The target is a histidine kinase from Caballeronia, possibly a single domain of the protein. The site, approached here by a nanobody (VHH), spans strand, loop and helical segments and mixes hydrophobic with charged residues. All structures and outcomes below are computed predictions, untested by experiment.

Target sequence: MLLANADKALGESLSSLFALKGFSTDFALDVTSVRTIVRSWKPQVTFLDTRIGGCGNYALVRELRVLNGDRSGVIIAMSSFLPEEPVHLLKEAGYDGHCRRPCAVWQMTDLLEEFFAPGPGSAR

Starting nanobody: QVQLVESGGGSVQAGGSLRLSCAASGSSVSDLYMGWYRQAPGKQRELVAAIINDRNIRYADFVKGRFTISRDNAKNTVYLQMNSLKPEDTAVYYCKALILFGPGYGDDSDYWGQGTQVTVSS

Backbone model:
């Protein structure tokens, strides 16, 4: 999984938590890093903070869908602040879901555990 | 509020086929994680197949290509086509939905159907 958020301390804390749960996790602070990691590592799921590149990151998500097609995985919007981005704009850009504030850790782990098969020594 | 209704269960001989349907109401299936689960007597409920979008489909290892999950957005329905059925496939099959685009990921974001019985006789 990829976690994309401009808050370095939050990203490090969540990445450490998910790594302890056995998920393969990477963290990105900016749009350039998101693009690079998605292109090379091709994460199965990306939790993308809507403010990391500004205004819902619509151009970035559209680019990721063109660049990797079906291999861009699942992209979930994370809203850190109000007002939240309109759902119809998130859908139009290519987001697959929206984890509204507060985006609870158990909601993230439920999706990862139920849908995404872990490798040896990873979470189920 | 999402409601799920399973149908298509029944009794079939080993090697036979069944098609399960999960009709959703209260939300579009395109906004949902949809999964099929099964529970045999005395066993824990286990994942059979799941679909998030047309690009992201998962099957349990025991499926081994025998089952296919699909969805029809116009009918707001998710299907499980079950082929080459075996007696060990006998269980109650449940449909589950998780709201991916909704009012939030709260405690009421998970929805279950009441289940449909599948019985495979040798």
């Amino acid at each position: 999984m990829l976690l994309a958020n401009a808050d370095k301390a939050l990203g490090e804390s969540l990445s450490s938590l998910f790594a302890l749960k056995g998920f393969s996790t990477d963290f990105a602070l900016d749009v350039t890093s998101v693009r690079t990691i998605v292109r090379s590592w091709k994460p199965q799921v990306t939790f993308l903070d809507t403010r990391i590149g500004g205004c819902g990151n619509y151009a970035l998500v559209r680019e990721l869908r063109v660049l990797n097609g079906d291999r861009s995985g699942v992209i979930i919007a994370m809203s850190s602040f109000l007002p939240e981005e309109p759902v119809h704009l998130l859908k139009e850009a290519g987001y697959d879901g929206h984890c509204r504030r507060p985006c609870a850790v158990w909601q993230m782990t439920d999706l990862l555990e139920e849908f995404f098969a872990p490798g040896p020594g990873s979470a189920r | 509020q999402v409601q799920l209704v399973e149908s298509g269960g029944g009794s079939v001989q080993a090697g036979g086929s069944l098609r399960l349907s999960c009709a959703a109401s209260g939300s579009s299936v395109s906004d949902l994680y949809m999964g099929w689960y099964r529970q045999a007597p005395g066993k824990q409920r286990e994942l059979v197949a799941a679909i998030i979008n047309d690009r992201n489909i998962r099957y349990a290892d025991f499926v081994k290509g025998r089952f296919t999950i699909s969805r029809d957005n116009a009918k707001n329905t998710v299907y499980l086509q079950m082929n080459s059925l075996k007696p060990e496939d006998t269980a109650v099959y449940y449909c589950k939905a998780l709201i991916l685009f909704g009012p939030g990921y709260g405690d009421d974001s998970d929805y279950w159907g009441q289940g449909t019985q599948v019985t495979v006789s040798s």

Residues are numbered sequentially along each chain, not by an antibody convention. Each variant is built on, and compared with, the template: the best design at that point.

## Variant 1: F101W

Binder F101, in CDR3, rests against target V87, K91 and Y95 through H98. The predicted effect of F101W on binding is positive. Tryptophan keeps these contacts, reaches target L90 and hydrogen-bonds to the backbone of target D96. Its larger ring probably fills the site better. The replacement is carried forward.

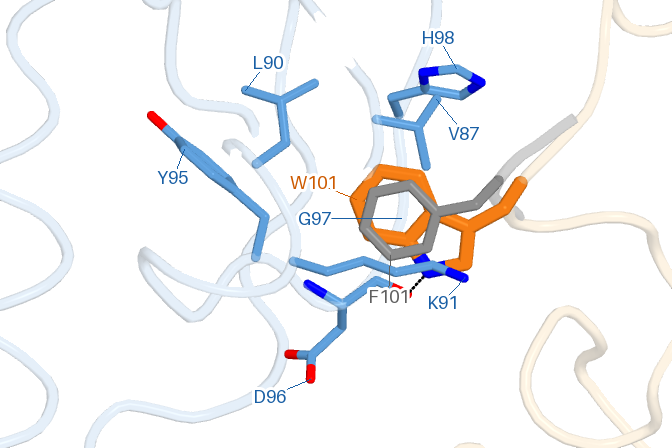
F101W beside target V87, L90, K91 and Y95 through H98, with the old side chain gray, the new one orange and target residues blue. In every panel, a dashed line is a polar contact in that particular model; a bond that most other predictions lack is treated as absent in the text.

## Variant 2: R58M

Binder R58, in CDR2, lies against target F115 and F116 and hydrogen-bonds to the F115 backbone. Swapped into the template, R58M is predicted to impair binding. Methionine still touches both phenylalanines but cannot donate the hydrogen bond, a plausible cause. The template keeps R58.

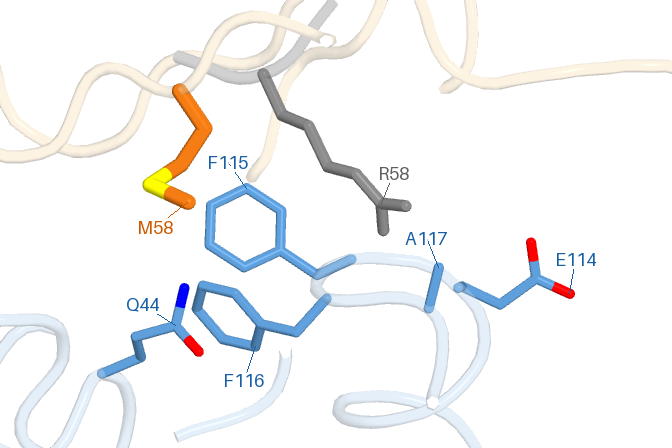
R58M with target Q44 and E114 through A117.

## Variant 3: Y33N and P103E

Here Y33N and P103E are examined. Binder Y33, in CDR1, contacts target E114 and F115 and hydrogen-bonds to the E114 backbone, while binder P103, in CDR3, grazes target R100. Predicted binding is greatly diminished. The nanobody cannot be placed reliably, so contacts offer no explanation and neither replacement can be singled out. Both are dropped.

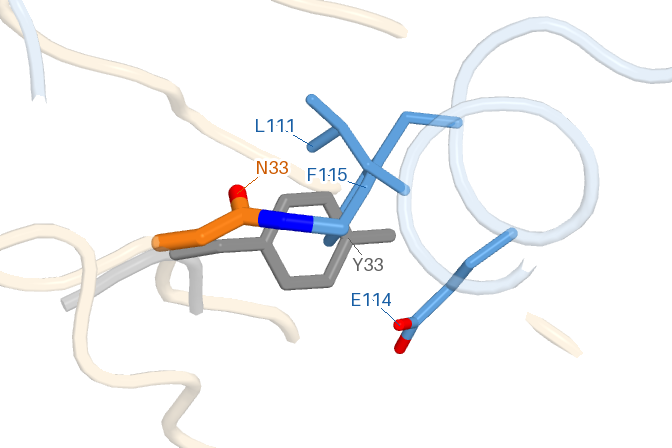
Y33N with target L111, E114 and F115.

## Variant 4: I57L

Binder I57, in CDR2, only brushes target F115. The computed effect of I57L on binding is neutral. Leucine makes the same marginal contact, suggesting that this side chain contributes little. The template is unchanged.

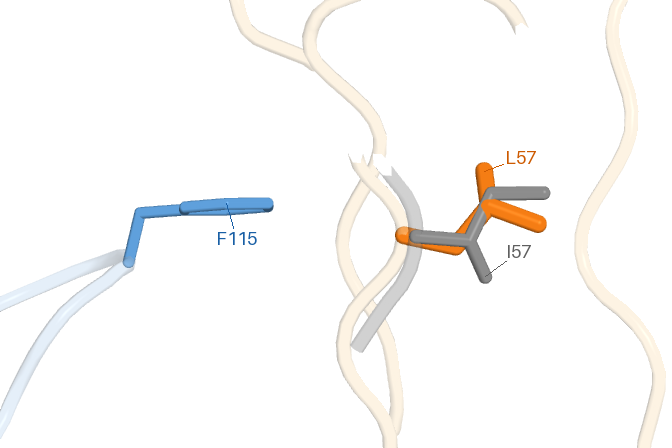
I57L with target F115.

## Variant 5: I52A

Binder I52, in CDR2, covers target V74 and F115. Introduced into the template, I52A weakens predicted binding. Alanine holds no lasting contact, and the nanobody shifts, separating binder A50, R55 and N56 from target F115, D70 and V74, respectively. Binder L98 gains a contact with target L111, but hydrophobic bulk at position 52 seems necessary to seat CDR2. I52 stays.

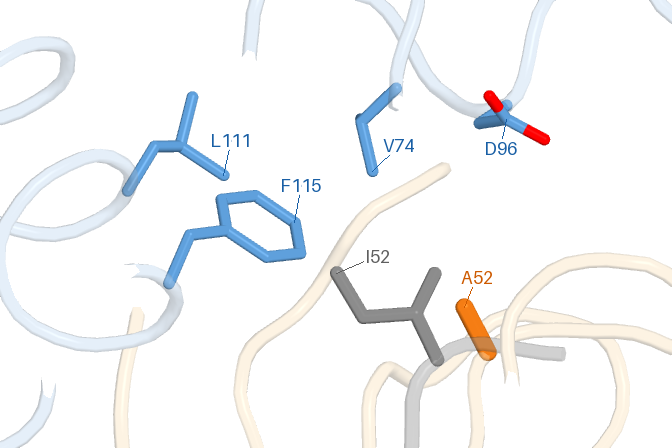
I52A with target V74, D96, L111 and F115.

## Variant 6: Y33K and P103D

Here Y33K and P103D are examined, replacing the tyrosine against target E114 and F115 and the proline near target R100. Predicted binding is enhanced. Binder K33 forms a salt bridge with target E114 and hydrogen-bonds to the backbones of target D110 and L111, while binder D103 makes a backbone hydrogen bond to target R100. Lysine plausibly suits this acidic helix, although the gain cannot be assigned to either replacement alone. Both enter the template.

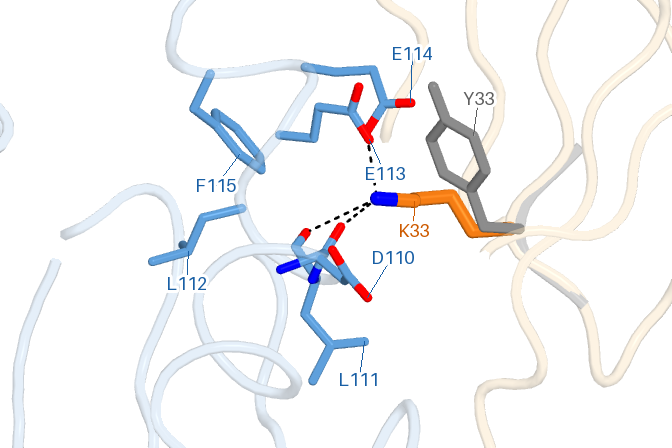
Y33K with target D110 through F115.

## Variant 7: G102P

Binder G102, in CDR3, makes a backbone hydrogen bond to target H98. The modelled effect of G102P on binding is positive. Proline preserves the bond and lays its ring against H98. It may also stiffen the loop in its bound shape. The replacement is carried forward.

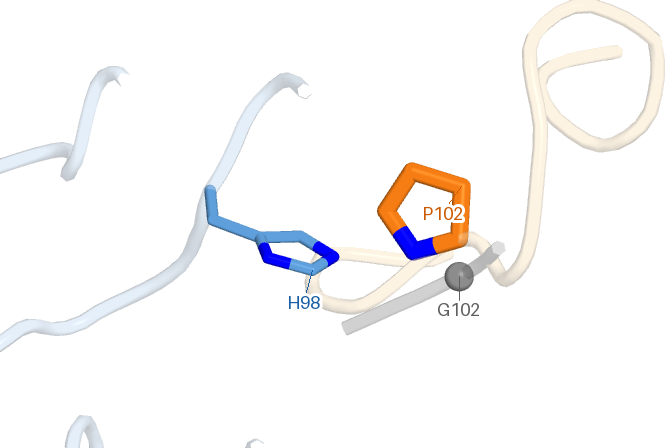
G102P with target H98.

## Variant 8: L100F

Binder L100, in CDR3, pairs with target H98 through a hydrogen bond between their backbones. Swapped into the template, L100F is predicted to impair binding severely. No dependable model of the complex emerges. The rigid ring may be too bulky where the chains meet, but there are no contacts to confirm this. L100 stays.

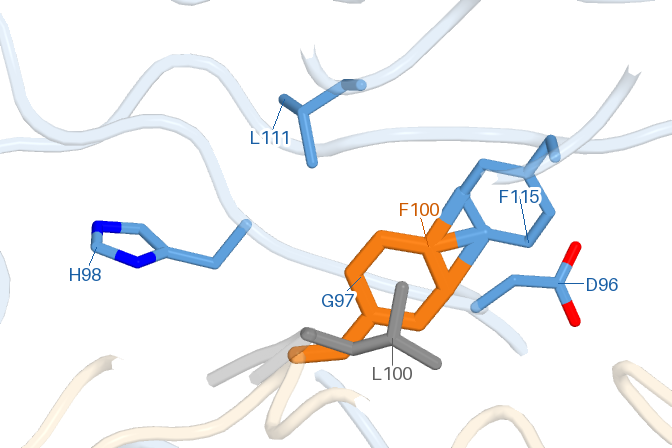
L100F with target D96, G97, H98, L111 and F115.

## Variant 9: P102Y

Here P102Y is examined, replacing the proline that rests on target H98. Computed binding is diminished. Tyrosine retains the H98 contact and backbone hydrogen bond and also reaches target F81, so its contacts do not explain the decline. Loss of proline's rigidity might. The template keeps proline.

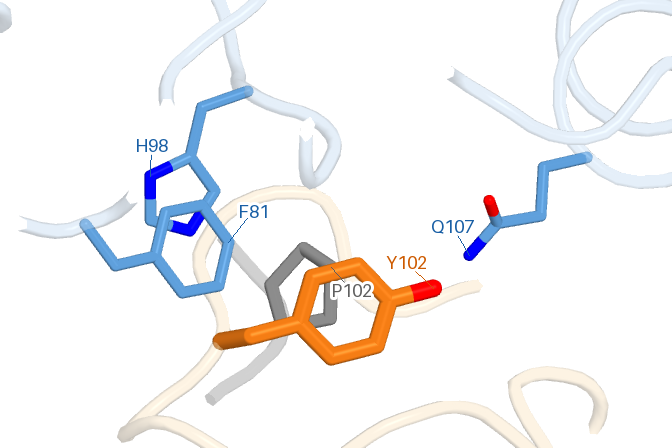
P102Y with target F81, H98 and Q107.

## Variant 10: Y105F

Binder Y105, in CDR3, touches target P102 and hydrogen-bonds to the backbone of target R101. The predicted effect of Y105F on binding is neutral. Phenylalanine lacks the hydroxyl and makes no persistent contact, so these interactions appear dispensable. The replacement is not adopted.

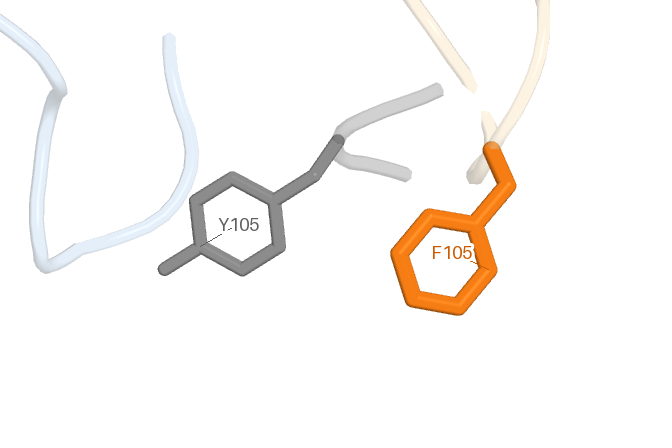
Y105F, with the old binder overlaid on the new pose and no target residue near enough to draw.

## Variant 11: I57Y and W101Y

Binder I57 has no stable target contact, whereas binder W101 sits among target V87, L90, K91 and Y95 through H98. Placed in the template together, I57Y and W101Y sharply impair predicted binding. The bound arrangement becomes uncertain. Losing the larger ring at position 101 is a plausible cause, consistent with variant 1, but Y57 may also contribute. Both are dropped.

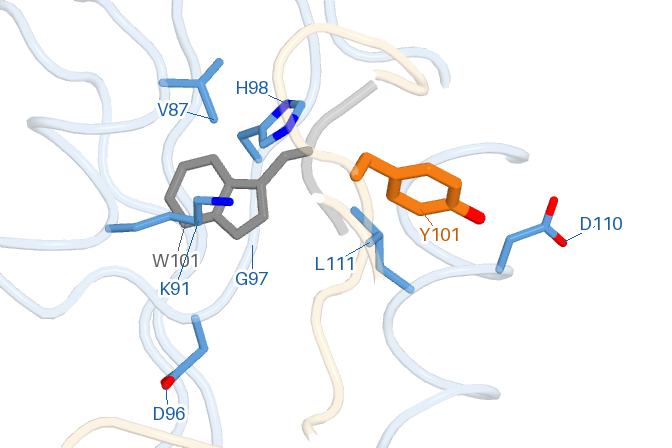
W101Y with target V87, K91, D96 through H98, D110 and L111.

## Variant 12: Y105P

Here Y105P is examined, removing the tyrosine that meets target R101 and P102. Modelled binding is essentially unaffected. Proline does not engage the target consistently, while binder D103 gains a salt bridge with target R100 that may offset any loss. The template keeps Y105.

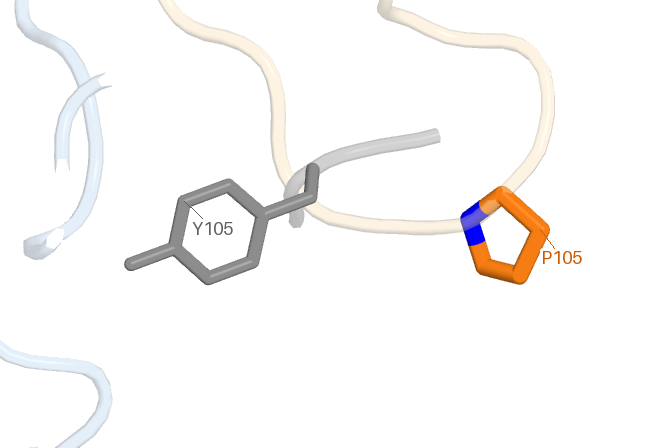
Y105P, with the old binder overlaid on the new pose and no target residue within drawing range.

## Variant 13: N56R and R58E

In CDR2, binder N56 touches target V74 and binder R58 touches target F115. The predicted effect of N56R with R58E on binding is strongly negative. R56 still reaches target V74, but E58 disengages, and binder K96 loses its salt bridge with target E113. Glutamate may be unwelcome near the acidic helix, although the replacements are not tested separately. Neither is kept.

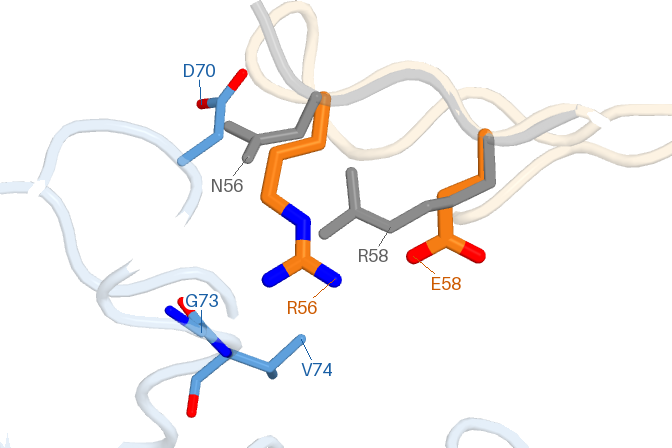
N56R and R58E with target D70, G73 and V74, the old binder overlaid on the new pose.

## Variant 14: D31Y and L100F

Binder D31, in CDR1, forms a salt bridge with target K91, and binder L100 pairs with the backbone of target H98. Swapped into the template, D31Y and L100F are expected to impair binding greatly. No trustworthy pose results. Because L100F does this alone, the variant says little about D31Y. Both are dropped.

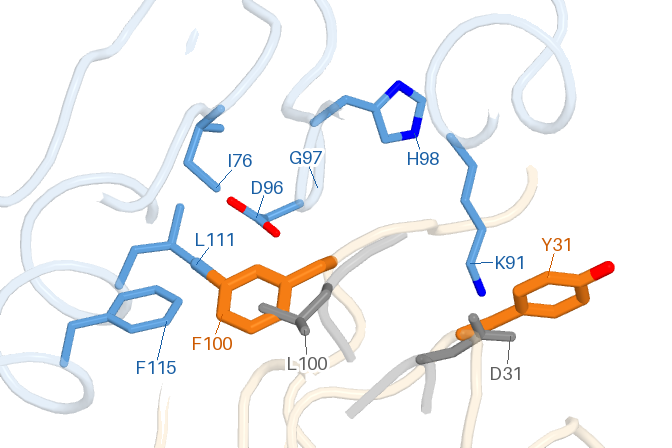
L100F and D31Y with target I76, K91, D96 through H98, L111 and F115.

## Variant 15: L100I and P102D

Here L100I and P102D are examined, at binder positions whose backbones hydrogen-bond to target H98. Predicted binding is greatly diminished. The bonds persist and binder I100 touches target L111, but aspartate lacks proline's packing against target H98, and binder I52 parts from target V74. A looser loop, the added charge or isoleucine's branching could each contribute. Neither replacement is kept.

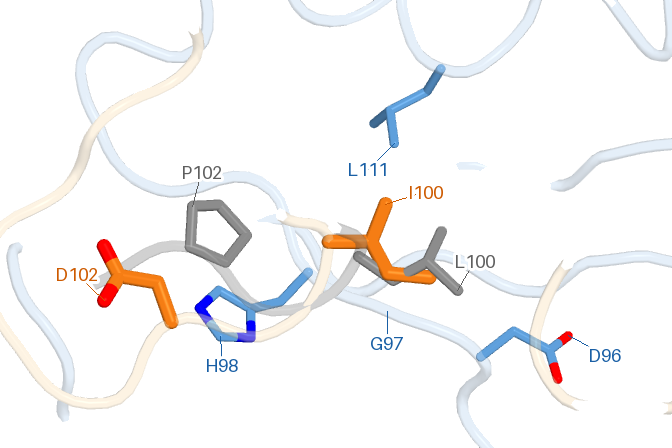
L100I and P102D with target D96, G97, H98 and L111.

## Final design

The best design is variant 7, which carries Y33K, F101W, G102P and P103D. It is predicted to bind far better than the starting nanobody, with moderate confidence in the modelled interface.

Final sequence: QVQLVESGGGSVQAGGSLRLSCAASGSSVSDLKMGWYRQAPGKQRELVAAIINDRNIRYADFVKGRFTISRDNAKNTVYLQMNSLKPEDTAVYYCKALILWPDGYGDDSDYWGQGTQVTVSS

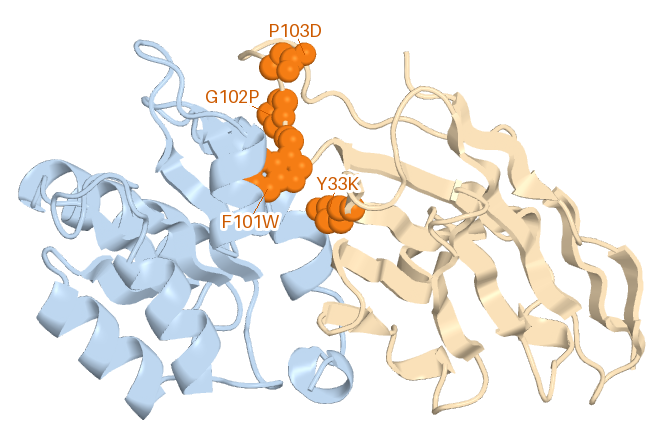
The final complex, with the target pale blue, the binder pale orange and side chains that differ from the start as orange spheres.

## What the predictions favor

The predictions favor a CDR3 that hydrogen-bonds through its backbone to target H98. Of the residues tried, the preferred ones are leucine at binder position 100, tryptophan at 101 to span the surface around target V87, L90 and Y95, and proline at 102, probably for rigidity.

Elsewhere they favor hydrophobic bulk at binder position 52, over target V74 and F115, and arginine at 58, beside target F115. Positive charge appears to suit the acidic helix, where binder K33 and K96 both pair with target E114, although K33 is supported only in combination with D103. Binder position 105 tolerates phenylalanine or proline, and 57 tolerates leucine, without predicted gain.

The changes to avoid in the binder are phenylalanine at 100, alanine at 52, methionine at 58 and tyrosine at 102. Acidic residues at 58 or 102, asparagine at 33 and tyrosine at 101 are also suspect, though only on the evidence of paired replacements.